User: How can a small helical protein grip a surface that mixes acidic side chains with hydrophobic ones, without burying a charge unpaired? The target is an Immunity protein 30 domain-containing protein from Paenibacillaceae, and the binder has 63 residues.

Target sequence: MSFEQQINTLYQMRFLNNEGDDIDVFTSLLNELAYNGGNEVIKDLCTIFEDDIEEPSAADDIIETIFYIANRNGLDQGIYVLAQGIVNMLPQAKGWAKTLLKTLLNGEKLISPFTDALKKVDNETKQVITNILIDIKKGPSKNNETIDKILDQAI

Starting binder: MKKRPPIFFTRRRRFRNDPDYAELLIPILQTREDRVEEDGDDDERRAAASILEMLRAYIARNS

Backbone model:
Amino acid sequence: MSFEQQINTLYQMRFLNNEGDDIDVFTSLLNELAYNGGNEVIKDLCTIFEDDIEEPSAADDIIETIFYIANRNGLDQGIYVLAQGIVNMLPQAKGWAKTLLKTLLNGEKLISPFTDALKKVDNETKQVITNILIDIKKGPSKNNETIDKILDQAI
Amino acid sequence: MKKRPPIFFTRRRRFRNDPDYAELLIPILQTREDRVEEDGDDDERRAAASILEMLRAYIARNS
């Protein structure tokens, strides 16, 4: 099965709520992509997130797969591709976009690559990510100082 | 309540012999624990916390 076919299959079952959808197949395909995919598949993985997914633990598998690929293929480049992919998560996966950004904010080794990525992405992507970071600050936030520092450096 | 398939993290081989990736799993699992706590899903919170504890022990042994 090609990477394109694997992504297509994941996308078709992205809600895990249709007859024939199978969480074990979903996670098996993610595992294949984790071991064999390059950083370029991270954008495709971003499109598979759905806030309305029936089994949220499968979305956690997507998150782990993204960071596994990035670590294996070049963390700085992988985080840049992830930042670019955030735009494609809106509006259907805003909750998961917040989760990905919170993951970056919680990662001591992820702050610098994320800041650098935010400097490099286009203005639409900068604005989208900035708006989500501001939304994170409005909630029960552990990350306000970190968000402010990142925005000062990258915007 | 049905028993769920093993959580994706039980594919434990991803961090074996890769301390850099194991360190990346910390923020992933912390963020997951916070999210499921907000949702009130106590079984998932305990599962995430248990995996996080094992991961921290692994990192400490390999630091």

Expert: The site is mostly helical, with the target's Asp60, Asp61 and Glu64 lying beside its Ile63, Phe67 and Tyr68. The binder's first helix brings arginines to the acids, while its second runs across the hydrophobic residues toward the target's Thr103 and Asn106. All structures and binding effects here are inferred by computation, not observed.

User: With the starting binder as the baseline, what does I28A do?

Expert: It is predicted to destabilize the complex greatly. The binder's Ile28, on the second helix, nestles against the target's Ile63, Phe67 and Thr103, whereas alanine only grazes Thr103. The shorter side chain probably leaves this largely hydrophobic patch unfilled. The baseline stands.

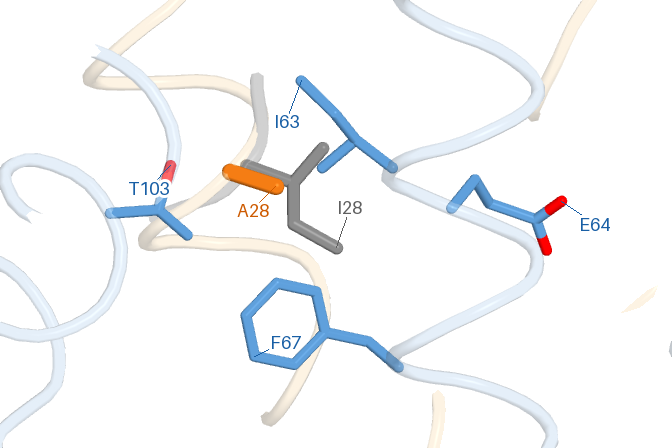
I28A beside the target's Ile63, Glu64, Phe67 and Thr103, with the old side chain gray, the new one orange and target residues blue. These views use one predicted model apiece and draw its polar contacts as dashes; some don't hold up in repeat predictions, and the text doesn't count them.

User: What about R14K, in the first helix?

Expert: Predicted binding is essentially unchanged. Arg14 forms a salt bridge with the target's Glu64, hydrogen-bonds to Thr65 and leans on Tyr68. Lysine keeps none of this, but the binder repositions, and its Ile7 and Phe8 find new contacts that may compensate. The mutation is not kept.

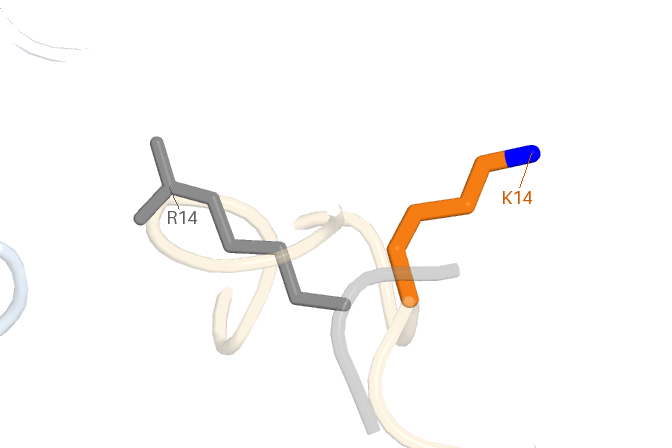
R14K, with the old binder laid onto the new pose and no target residue close enough to draw.

User: And I51A, in the third helix?

Expert: This candidate is a better predicted binder and becomes the baseline. Neither side chain has lasting contact with the target, so the effect is presumably indirect. The binder settles differently, bringing its Arg4 and Pro5 to the target's Tyr35 and its Ile7 backbone to Asn31, though other contacts lapse.

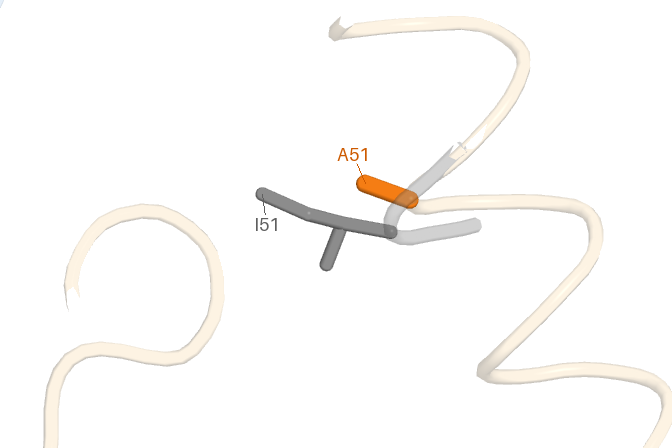
I51A, with no target residue near enough to be shown.

User: What happens when T10R is added?

Expert: It is predicted to stabilize the complex. Thr10, in the binder's first helix, only brushes the target's Glu64, while arginine makes a salt bridge with Asp61. A long, positive side chain plausibly suits this acidic stretch. The binder also moves, its Arg4 leaving the target's Tyr35 for Ile23, Thr27 and Ser57. T10R joins I51A in the baseline.

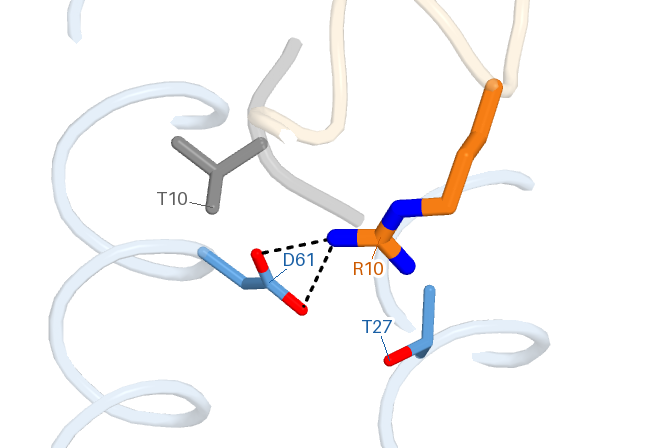
T10R with the target's Thr27 and Asp61, the old binder laid onto the new pose.

User: How does R10E+R11S+P27M fare?

Expert: Predicted binding is much weaker, so the baseline holds. Glu10 gives up the bridge to the target's Asp61 and lies against Asn31 and Tyr35. Ser11 hydrogen-bonds to Glu64, where Arg11 reaches Asn31 and Thr65. On the second helix, Met27 touches the target's Gly107 and Leu110, where proline meets Asn106 and Gly107. Losing positive charge beside the acids is a likely cost, but the mutations cannot be judged separately.

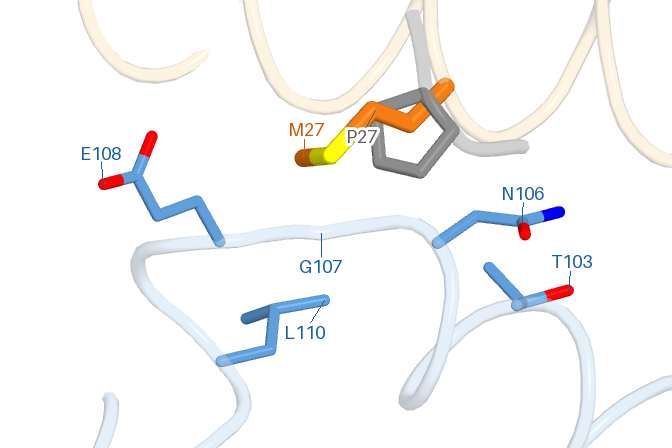
P27M near the target's Thr103, Asn106, Gly107, Glu108 and Leu110.

User: And R11F+L52V+Y58I?

Expert: That is a far poorer predicted binder and is set aside. Phe11 rests against the target's Thr27 and Asn31, without arginine's hydrogen bonds to Asn31 and Thr65. The binder's positions 52 and 58, in the third helix, stay off the target, although smaller residues there might disturb the fold. No single mutation can be blamed.

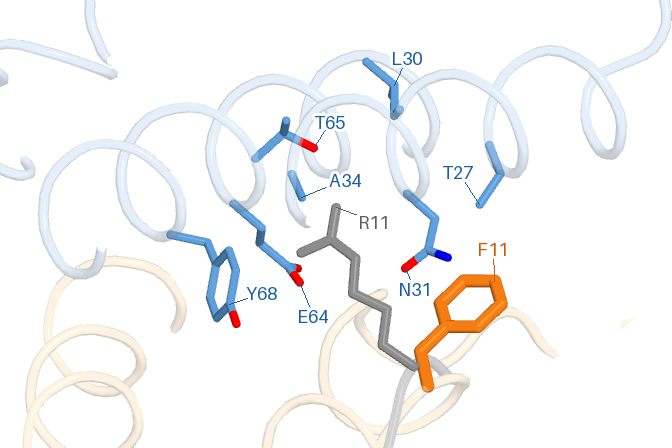
R11F among target residues including Thr27, Asn31, Glu64 and Thr65.

User: What does L29H do, in the second helix?

Expert: It is predicted to destabilize the complex severely and is dropped. Leu29 has no stable target contact, and histidine only skims the target's Glu64. Meanwhile the binder's Arg4 loses its links to Ser57 and Asp61. Leucine may support the binder's own packing in a way the more polar histidine cannot.

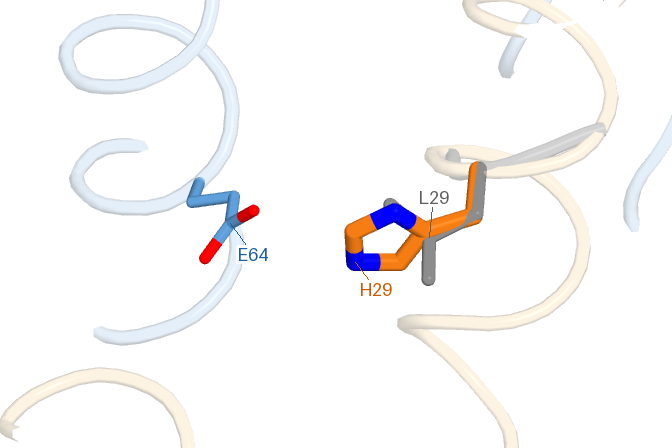
L29H beside the target's Glu64.

User: What about D20P, near the start of that helix?

Expert: Predicted binding is weaker, leaving the baseline as it is. Asp20 sits at the fringe of the target's Asn71 and Lys109, and proline stays marginally near Asn71 alone. A loose attraction to the lysine may be lost, or the backbone constrained, but such faint contacts explain little.

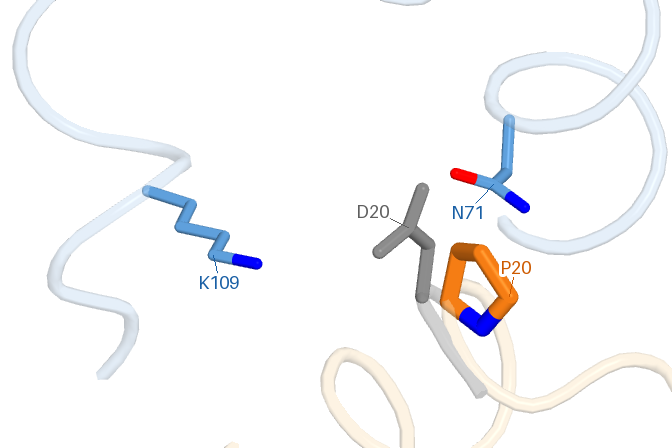
D20P with the target's Asn71 and Lys109.

User: And F8L, in the first helix?

Expert: The candidate is a poorer predicted binder and is not adopted. Phe8 hydrogen-bonds through its backbone to the target's Glu64. With leucine that bond disappears, as do the neighboring Ile7's contacts with the target's Thr27, Asn31 and Glu64. Since leucine has the same backbone, the ring probably helps position this segment.

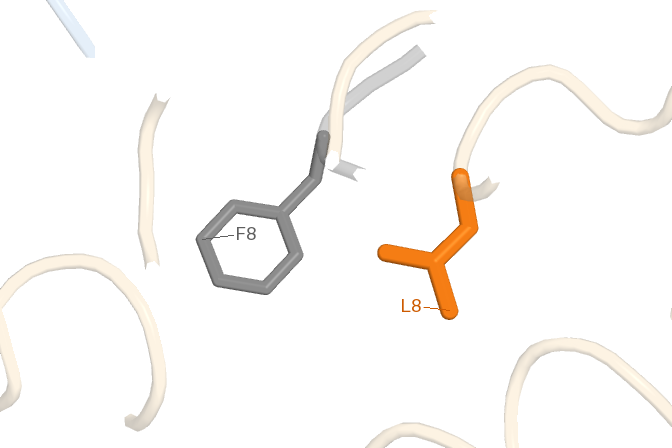
F8L, with the old binder laid onto the new pose and no target residue within drawing range.

User: How does I7Y compare?

Expert: It is predicted to destabilize the complex, so isoleucine stays. Ile7 fits among the target's Thr27, Asn31, Asp61 and Glu64. Tyrosine lies against Ser57, Ala58 and Asp61 instead, and the binder's Arg4 loses its bonds to Thr27 and Asp61. The larger ring seems unable to use the same niche.

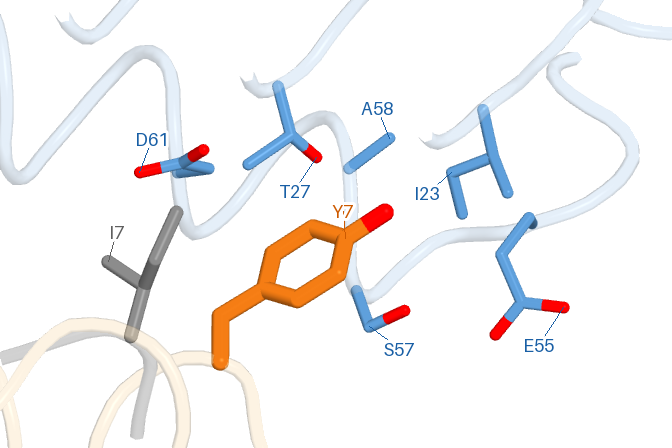
I7Y near target residues including Thr27, Ser57, Ala58 and Asp61, the old binder laid onto the new pose.

User: What comes of E23K+R35D+I59V?

Expert: Predicted binding is weaker, and the baseline is retained. On the second helix, Lys23 puts a positive charge near the target's Lys109. Asp35 pairs with Lys102 but forfeits arginine's salt bridge to Asp60 and its contact with Trp96. The binder's position 59 remains away from the target, and the binder as a whole shifts. Either charge reversal could contribute.

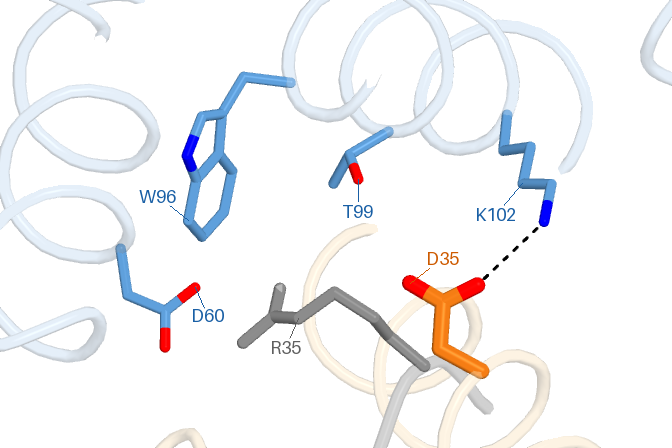
R35D with the target's Asp60, Trp96, Thr99 and Lys102.

User: And R11F+R32L+V36A?

Expert: This combination is predicted to stabilize the complex and becomes the baseline. Phe11 now lies against the target's Glu64. On the second helix, Leu32 keeps contact with Asp60 but gives up arginine's salt bridges to Asp60 and Glu64, while position 36 has no target partner. The binder reorients, and its Met1 reaches the target's Leu16, Ile23 and Glu55. The gain belongs to the set: R11F also appears in a much poorer predicted binder, so its value may depend on its companions.

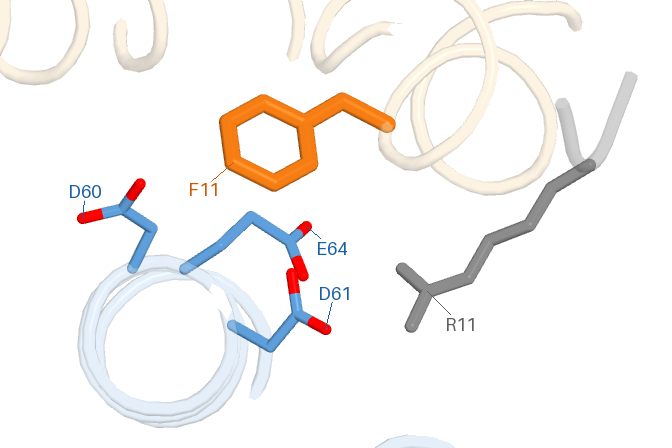
R11F near the target's Asp60, Asp61 and Glu64, the old binder laid onto the new pose.

User: What does L24I+P27A+L29H do to that baseline?

Expert: Predicted binding is far weaker, and none of these second-helix mutations is kept. Ile24 retains leucine's contacts with the target's Asn71 and Leu110 and adds Phe67 and Leu75. Ala27 loses Gly107, and His29 hydrogen-bonds to Glu64. As the binder moves, its Met1 leaves the target's Leu16 and its Lys2 leaves Asp24. New contacts evidently need not mean a better overall fit.

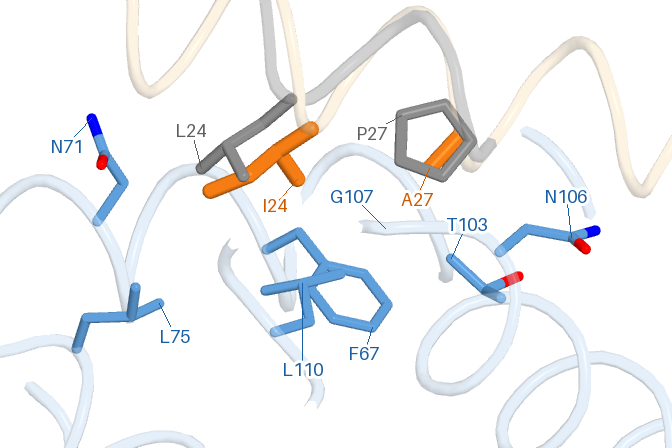
L24I and P27A with target residues including Phe67, Asn71, Leu75, Asn106, Gly107 and Leu110.

User: What about L29H alone on this baseline?

Expert: It is a poorer predicted binder here too, and is discarded. Neither residue holds a target contact, yet the binder's Met1 loses the target's Leu16, Ile23 and Glu55. That again suggests an indirect, structural role for Leu29.

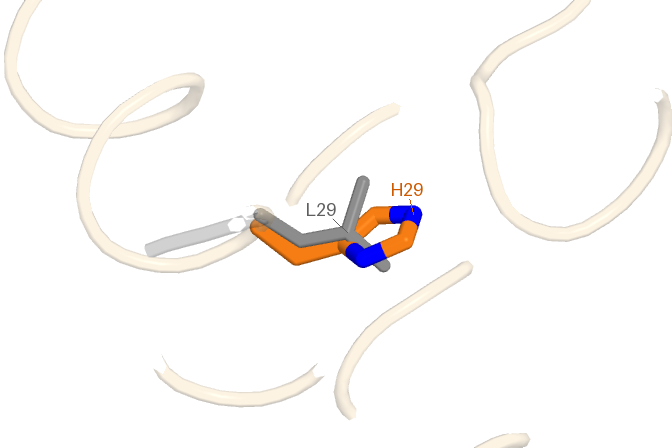
L29H, with no target residue close enough to appear.

User: And P27A alone?

Expert: It is predicted to destabilize the complex, so proline remains. Pro27 covers the target's Asn106 and Gly107, while alanine reaches only Asn106. Proline's compact ring may fit closely against the glycine, or help shape the binder's helix.

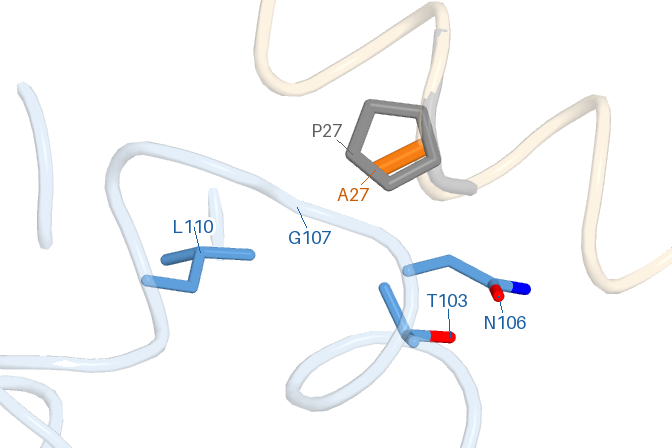
P27A beside the target's Thr103, Asn106, Gly107 and Leu110.

User: What does I7R do?

Expert: Predicted binding is weaker, and the baseline is unchanged. Ile7 rests against the target's Asp60 in this pose, and arginine turns that contact into a salt bridge. However, the binder's Met1 loses the target's Leu16, Arg4 loses Glu55, and Arg35 loses its bond to the Gly95 backbone. As with tyrosine, a larger side chain here seems to unsettle other contacts.

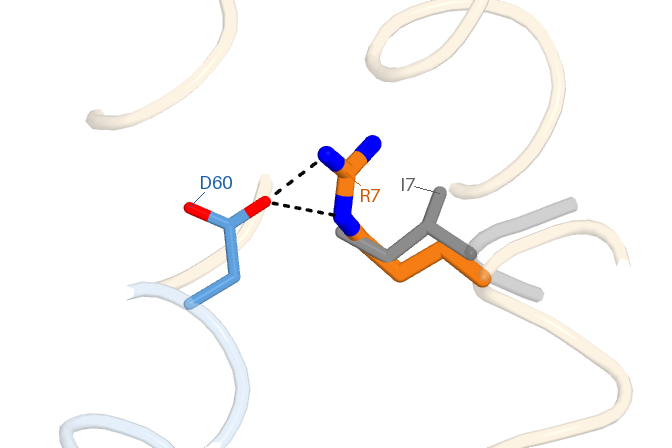
I7R with the target's Asp60.

User: Which design is best overall, and what does this target want?

Expert: The best carries T10R+R11F+R32L+V36A+I51A. It is a far better predicted binder than the start, with a confidently modelled interface.

Final binder: MKKRPPIFFRFRRRFRNDPDYAELLIPILQTLEDRAEEDGDDDERRAAASALEMLRAYIARNS

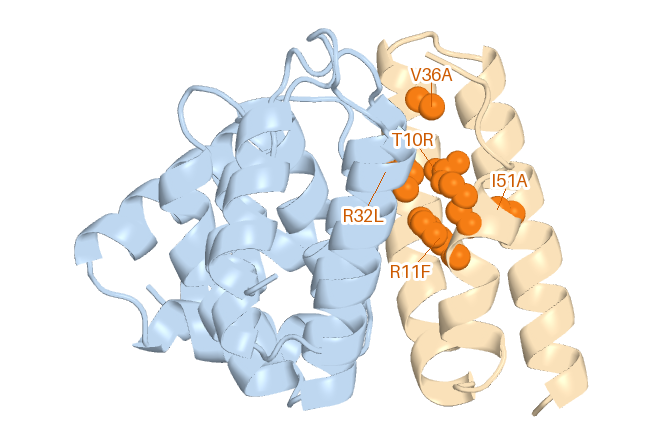
The whole final complex, with the target pale blue, the binder pale orange and side chains that differ from the start as orange spheres.

The predictions favor a substantial hydrophobic side chain at binder position 28, against the target's Ile63, Phe67 and Thr103, and proline at 27, over Asn106 and Gly107. At the acidic stretch they favor arginine at 10, paired with Asp61, but isoleucine at 7. They also favor keeping the binder's Phe8, Asp20 and Leu29 and placing alanine at 51, probably for largely indirect reasons. Phe11, Leu32 and Ala36 are supported only as a group.

The modelled interface also rests on the binder's Arg4 at the target's Ser57 and Asp61, Tyr21 at Glu64 and Tyr68, Leu24 at Asn71 and Leu110, Thr31 at Asn106, and Arg35 at Trp96, though no candidate changes any of these alone.

The predictions argue against alanine at 27 or 28, tyrosine or arginine at 7, and histidine at 29. More tentatively, they discourage charge reversals at 10, 23 and 35. On this surface, they favor a new salt bridge only when the surrounding fit holds up.